# Nanobody mutations against a Cyclobacterium SnoaL-like protein

The target, a SnoaL-like domain-containing protein from Cyclobacterium, poses a problem of mixed charge. Acidic and basic side chains sit close together on its strands and a helix, so a binder group that attracts one may repel its neighbour. Exposed backbone also needs hydrogen-bond partners to replace the water that binding displaces. All structures and binding effects here are computed, not measured.

Target sequence: METKQQVFLKRLNEAFANSELEFILDAVTDDIQWTIVGDRVISGKEPFAKSLREMASPQPMKLEIRHMVTHGREAVVEGSMISPEGKNYSFCDIYSFNGFKDPKIKAMKSYVFEI

Starting nanobody: QVQLQESGGGLVQAGGSLRLSCAASGSISSIRRAGWYRQAPGKEREFVAGINSISWTYYADSVKGRFTISRDNAKNTVYLQMNSLKPEDTAVYYCAVRDTPTDGTLLKEEESYNYWGQGTQVTVSS

In silico complex, binder last:
């Protein structure tokens, strides 16, 4: 049985794969920090929204979540995605939440590699 | 300190293909982002394609499905494969790169790039 946090993270990663931007934006704090390791550091909700809109695709990515680990206010999700163009990515995302009641993501760190 | 040299431009008939190359040299640590822009006579320079450090790509709608950006990090070289060329693709094509992480600027934004090439002419005849 999955925890409430695991259910939320599964739903969030599905939203990323399907470019459900309103869901993603509602899931983060105003001071969200998103580090895409090696590429960019995004601080704040407006720059976060701009990056999401650039990354959005009208066709969904194929998502596979392999591992989810949750502990306190932190979580890790590991898996793969296949783009509409057939590119295969492996990812590992580290999440930090702002609290336990109605939690929002305060920070994300993404390790993404094309395989 | 970084020099970009474009090559591969020229004259081609409509429906044809060209492959542009952009070699980066000098004091460059790595290509973190690369982009191609183009400017037709009398028009503003416009974004064509971009690729980031994790090989995520973004294309202008006018070229999606016909153009492919790629890179070879071992050679510090960026490519633009242009297929099914149209007369509307006629322009000077500019390579742009960045060798440091950004603060959230988009691939299509010119501020995303620190270094720019001199441009190469692509002419597509009907």

Numbering is sequential along each chain, with no antibody scheme applied. Mutations are always in the nanobody, and target residues are marked as such.

Initially, CDR1 and CDR2 meet the target around Gly38 and Asp39, with CDR2 also reaching target Met55, Tyr89 and Val112. CDR3 pairs with the backbone of target Asp39 and Val41 and lies against the helix carrying target Lys50 and Glu54. Each mutant is built from, and compared with, the best design so far.

## Serine 53 to histidine, isoleucine 54 to valine, aspartate 103 to proline, lysine 108 to glycine

This mutant's affinity is estimated to be lower than the starting design's. In CDR2, Ser53 normally hydrogen-bonds to the backbone of target Gly38 and Asp39, while Ile54 rests on target Val112. Asp103 and Lys108 in CDR3 only graze the target. Histidine may crowd the serine's position, but the mutant has no reliable pose in which to check this.

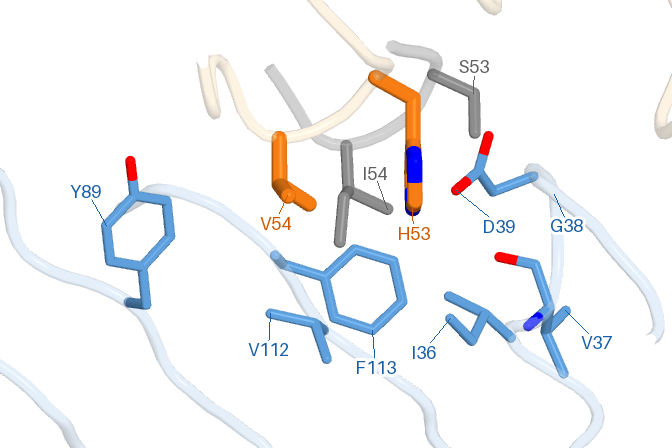
Serine 53 to histidine and isoleucine 54 to valine near target Gly38, Asp39 and Val112, with old side chains gray, new ones orange and target residues blue. Each close-up shows one of several predicted models, with close polar atoms joined by dashes; the discussion ignores those that don't recur across predictions.

## Arginine 32 to tyrosine, serine 55 to arginine, aspartate 103 to threonine, leucine 106 to valine

Should these mutations be made, predicted recognition deteriorates. They affect Arg32's hydrogen bond to the target's Gly38 backbone, Ser55's backbone bond to target Lys87, the peripheral Asp103, and Leu106's packing against target Lys50 and Glu54. Valine might fall short of that helix, though the mutant's placement is uncertain and no single cause stands out.

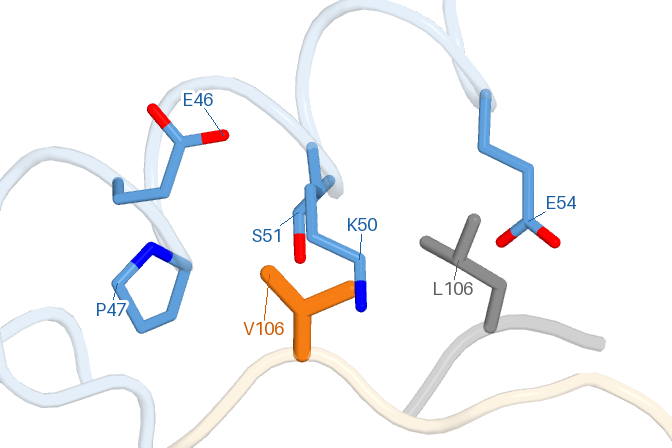
Leucine 106 to valine, overlaid on the earlier design's pose, beside target Lys50, Ser51 and Glu54.

## Arginine 32 to glutamine

When glutamine replaces this CDR1 arginine, modelled binding declines, and no dependable pose emerges. Glutamine can also donate hydrogen bonds, but it is shorter and neutral. The contact with the target's Gly38 backbone therefore probably relies on arginine's reach or charge.

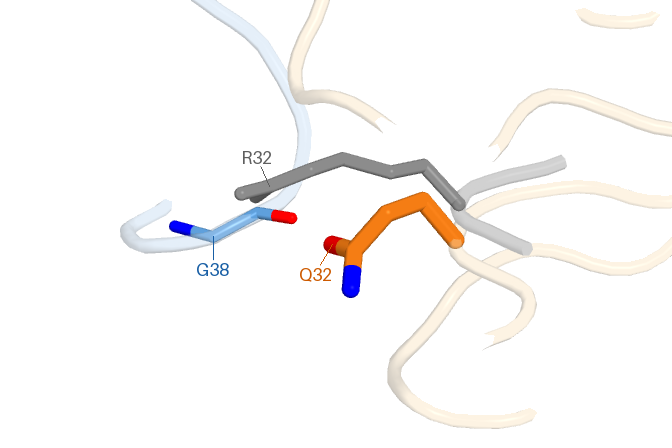
Arginine 32 to glutamine beside target Gly38.

## Serine 53 to glutamine, tyrosine 58 to leucine, aspartate 103 to threonine, leucine 106 to phenylalanine

By the model's reckoning, this mutant is a weaker binder than the starting design. Tyr58 and Asp103 only brush target Glu54 and Val41, respectively, whereas Ser53 and Leu106 sit directly against the target. Extra bulk at those two positions is a plausible cause, but the new contacts cannot be established.

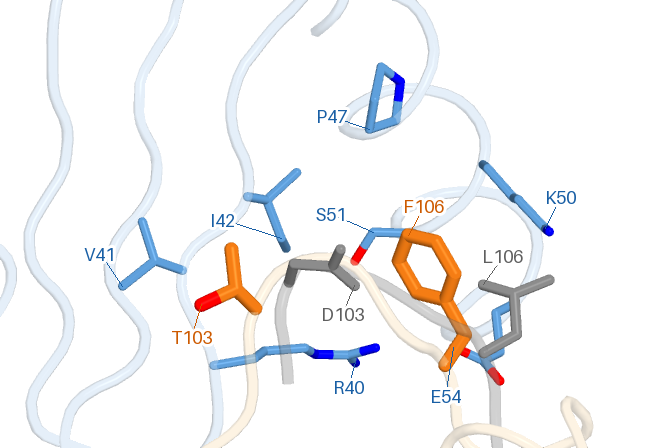
Leucine 106 to phenylalanine and aspartate 103 to threonine near target Val41, Lys50 and Glu54.

## Asparagine 52 to aspartate

The takeaway for this CDR2 mutation is that predicted binding improves greatly. Asn52 simply packs against target Asp39. Aspartate, almost identical in shape, keeps that packing and adds a salt bridge to target Arg40. It also brings a negative charge close to target Asp39, but the attraction apparently outweighs the repulsion, perhaps helped by the nanobody's Arg33, which already pairs with that aspartate. This mutant becomes the best design so far.

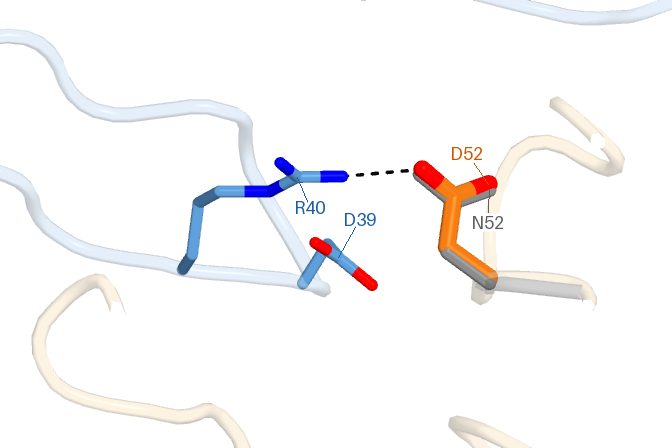
Asparagine 52 to aspartate beside target Asp39 and Arg40.

## Serine 53 to threonine, leucine 106 to valine, leucine 107 to tryptophan, lysine 108 to threonine

Were the binder to take on these mutations, the expected result would be a large loss of binding. In the Asp52 design, Ser53 bonds to target Asp39 through both backbone and side chain. Leu106 lies on the helix, and the backbones of Leu107 and Lys108 bond to target Glu54. Replacing three consecutive residues could distort that stretch of CDR3, although the model cannot place the mutant well enough to tell.

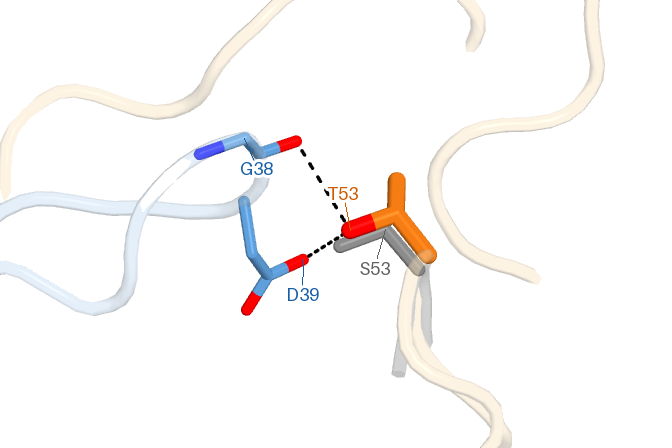
Serine 53 to threonine beside target Gly38 and Asp39.

## Serine 53 to leucine, proline 101 to arginine, aspartate 103 to leucine, glutamate 109 to isoleucine

This mutant's affinity is estimated to be far below that of the best design so far, and its pose is unresolved. Leucine lacks Ser53's hydroxyl, and arginine removes the rigid Pro101 ring that sits on target Gly38 and Asp39. Either could matter more than changing Asp103 and Glu109, which have little steady contact.

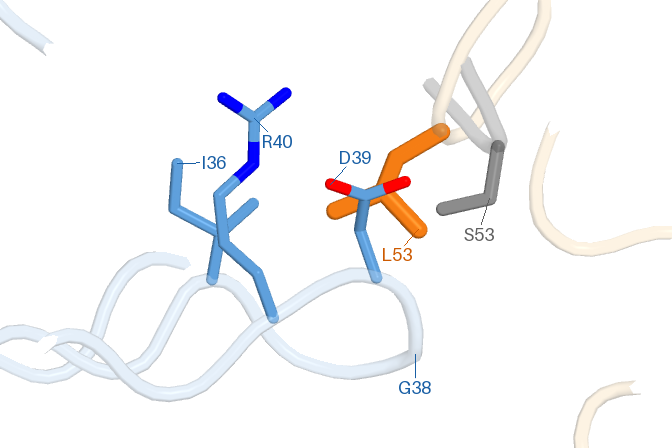
Serine 53 to leucine, overlaid on the earlier design's pose, near target Gly38, Asp39 and Arg40.

## Isoleucine 54 to leucine, threonine 105 to glycine, lysine 108 to serine, glutamate 109 to aspartate

Should these mutations be made, predicted recognition improves. Ile54 packs against target Ile36 and Val112. Leu54 keeps only the Val112 packing, but its backbone bonds to target Tyr89, taking over from Ser55. Ser108 retains lysine's backbone bond to target Glu54 and adds a side-chain hydrogen bond to it.

Gly105 grazes target Arg40 where threonine had no steady contact, and position 109 still has no consistent partner. Elsewhere, Thr102 gains packing on target Arg40, while Asp52 stops packing on target Asp39. Serine's added bond may contribute, but the mutations' effects cannot be separated. All four carry forward in the best design so far.

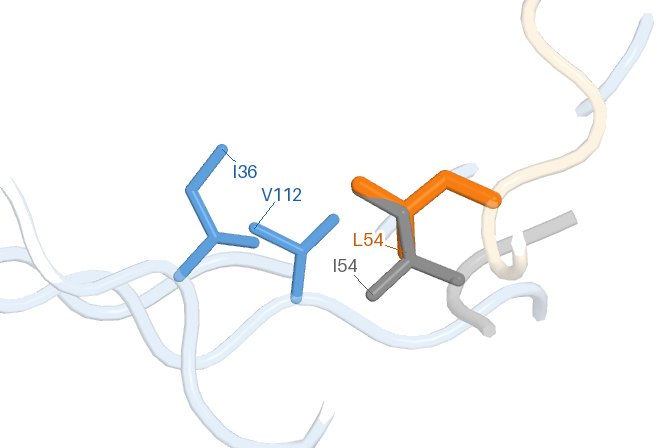
Isoleucine 54 to leucine beside target Ile36 and Val112.

## Arginine 33 to valine, serine 53 to asparagine, leucine 107 to histidine, serine 108 to glutamate

When these mutations enter the best design so far, modelled binding declines sharply, leaving no trustworthy pose. Valine cannot make Arg33's salt bridge to target Asp39, the residue Ser53 also holds. Glu108 would put a negative charge near target Glu54, where Leu107 and Ser108 form hydrogen bonds. These changes in charge are plausible causes.

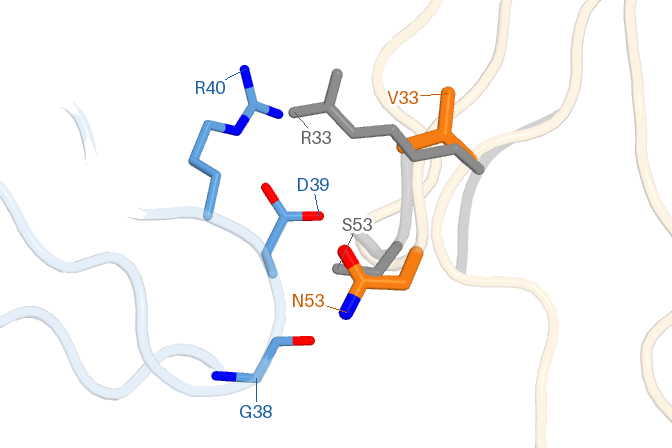
Serine 53 to asparagine and arginine 33 to valine, overlaid on the earlier design's pose, near target Asp39 and Arg40.

## Glycine 104 to alanine

By the model's reckoning, the alanine mutant binds more weakly than the best design so far. Gly104 in CDR3 makes a backbone-to-backbone hydrogen bond with target Val41. Ala104 loses it and only skims target Arg40. Pro101 also stops packing on target Asp39, and Thr102 on target Arg40. This suggests that the loop needs glycine's small size or conformational freedom to lie against the strand.

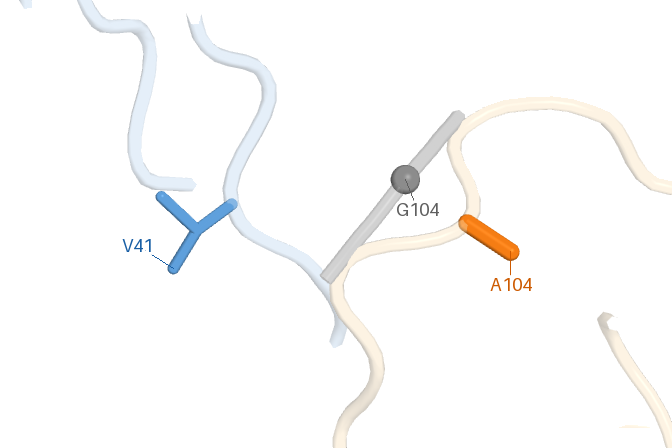
Glycine 104 to alanine beside target Val41.

## Arginine 33 to lysine, serine 53 to methionine, glycine 105 to glutamate, leucine 106 to glutamate

The predicted takeaway here is that binding deteriorates severely. Lysine keeps Arg33's charge, but methionine cannot reproduce Ser53's hydroxyl bond to target Asp39. Glutamates replace Gly105, near target Arg40, and Leu106, which covers target Lys50, Ser51 and Glu54. Burying charge there may be costly, though no clear binding arrangement is available to confirm it.

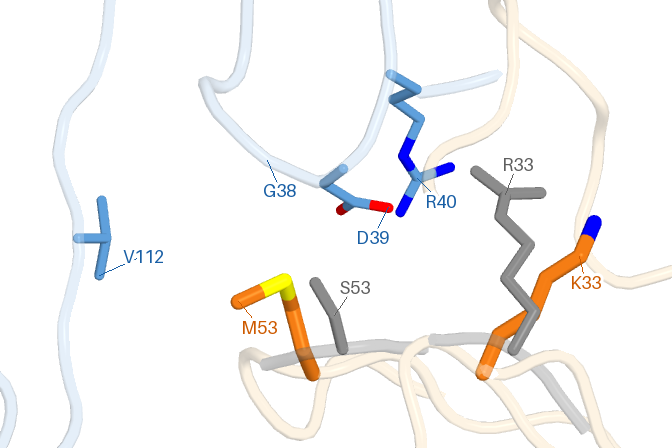
Serine 53 to methionine and arginine 33 to lysine near target Asp39 and Arg40.

## Serine 108 to tyrosine

Were the binder to take on tyrosine here, the expected result would be much weaker binding. Ser108 holds target Glu54 through both backbone and hydroxyl, whereas the mutant has no convincing pose. Tyrosine's hydroxyl sits much farther from the backbone. Since the long but flexible lysine was accommodated earlier, the rigid ring may be the obstacle.

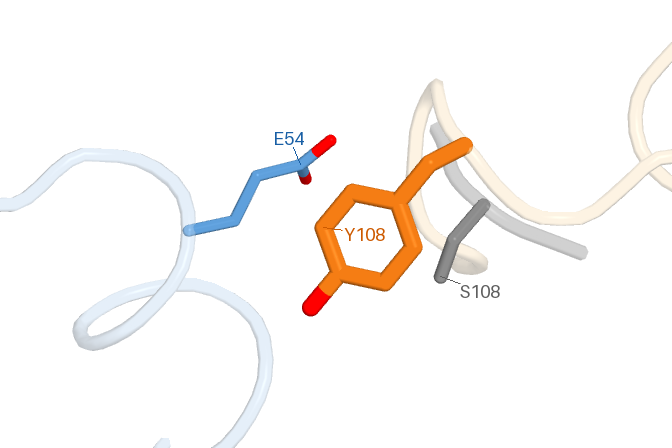
Serine 108 to tyrosine beside target Glu54.

## Arginine 32 to asparagine, serine 53 to isoleucine, leucine 106 to arginine, leucine 107 to phenylalanine

This mutant's affinity is estimated to be well below that of the best design so far. Asparagine shortens the side chain that reaches target Gly38, and isoleucine removes the hydroxyl serving target Asp39. Arg106 could be repelled by target Lys50, next to where Leu107's backbone holds target Glu54. With the pose undetermined, these remain possibilities.

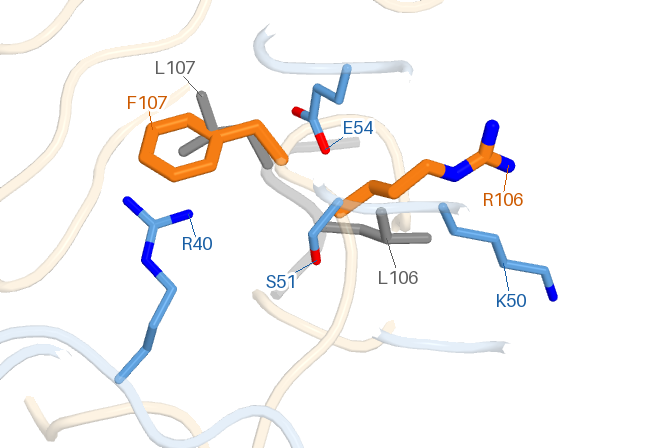
Leucine 106 to arginine and leucine 107 to phenylalanine near target Arg40, Lys50 and Glu54.

## Tyrosine 58 to asparagine, glycine 105 to glutamine, leucine 106 to asparagine, leucine 107 to aspartate

Should these mutations be made, predicted recognition deteriorates greatly. Asn58 still packs on target Glu54, and Gln105 reaches target Ile42 and Pro47. Asn106 stays against target Lys50 and Ser51, hydrogen-bonding to the latter, but leaves target Glu54. New salt bridges join Asp107 to target Arg40 and Asp109 to target Lys50.

However, the backbone bonds from positions 107 and 108 to target Glu54 disappear, as do Thr102's bond to target Val41 and Pro101's packing on target Asp39. The new salt bridges apparently cannot make up for CDR3's lost backbone fit.

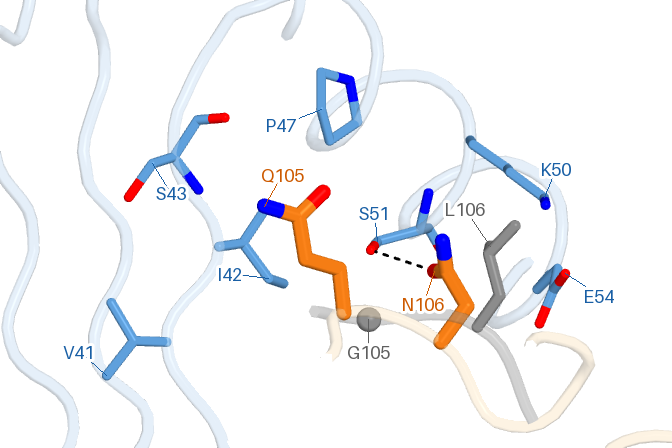
Leucine 106 to asparagine and glycine 105 to glutamine near target Ile42, Pro47, Lys50 and Ser51.

## Leucine 107 to phenylalanine

When phenylalanine alone is introduced, modelled binding holds about steady. It preserves leucine's backbone bond to target Glu54 and adds packing against that residue, while Asp52 again packs on target Asp39. These additions bring no clear gain, suggesting that position 107 contributes mainly through its backbone. Leucine is retained.

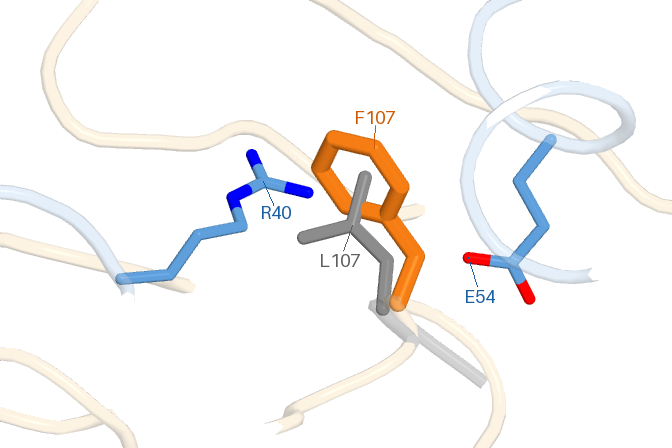
Leucine 107 to phenylalanine near target Arg40 and Glu54.

## What this target wants from a binder

The best design overall carries asparagine 52 to aspartate, isoleucine 54 to leucine, threonine 105 to glycine, lysine 108 to serine and glutamate 109 to aspartate. It is predicted to bind far better than the start, with moderate confidence in its interface.

Final nanobody: QVQLQESGGGLVQAGGSLRLSCAASGSISSIRRAGWYRQAPGKEREFVAGIDSLSWTYYADSVKGRFTISRDNAKNTVYLQMNSLKPEDTAVYYCAVRDTPTDGGLLSDEESYNYWGQGTQVTVSS

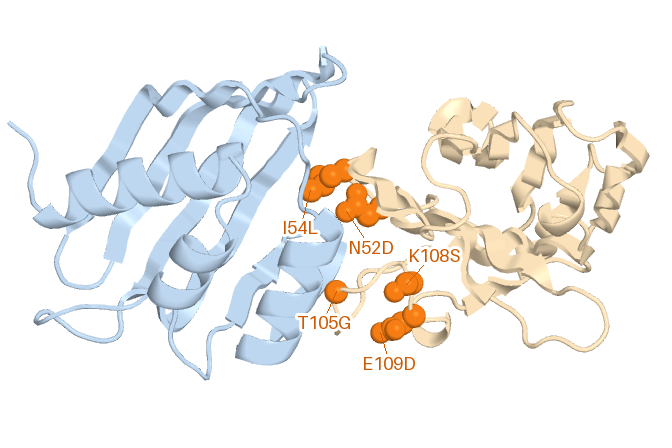
The final complex, with the target pale blue, the nanobody pale orange and side chains that differ from the start as orange spheres.

The predictions favor aspartate at 52 to pair with target Arg40, arginine at 32 to reach the target's Gly38 backbone, and glycine at 104 to lie against target Val41. At 108 they favor serine's short hydroxyl side chain over tyrosine for target Glu54. Single mutations support each of these preferences. Position 107 accepts leucine or phenylalanine, both of which keep its backbone bond.

Evidence from combined mutations is less direct. It favors keeping Arg33 and the small, polar Ser53 at target Asp39, Pro101 against target Gly38 and Asp39, and aliphatic side chains at 54 and 106 for target Val112 and the helix. The predictions argue against enlarging positions 53 and 104, putting tyrosine at 108, or gaining salt bridges at the expense of the backbone bonds that positions 102, 107 and 108 make to the target.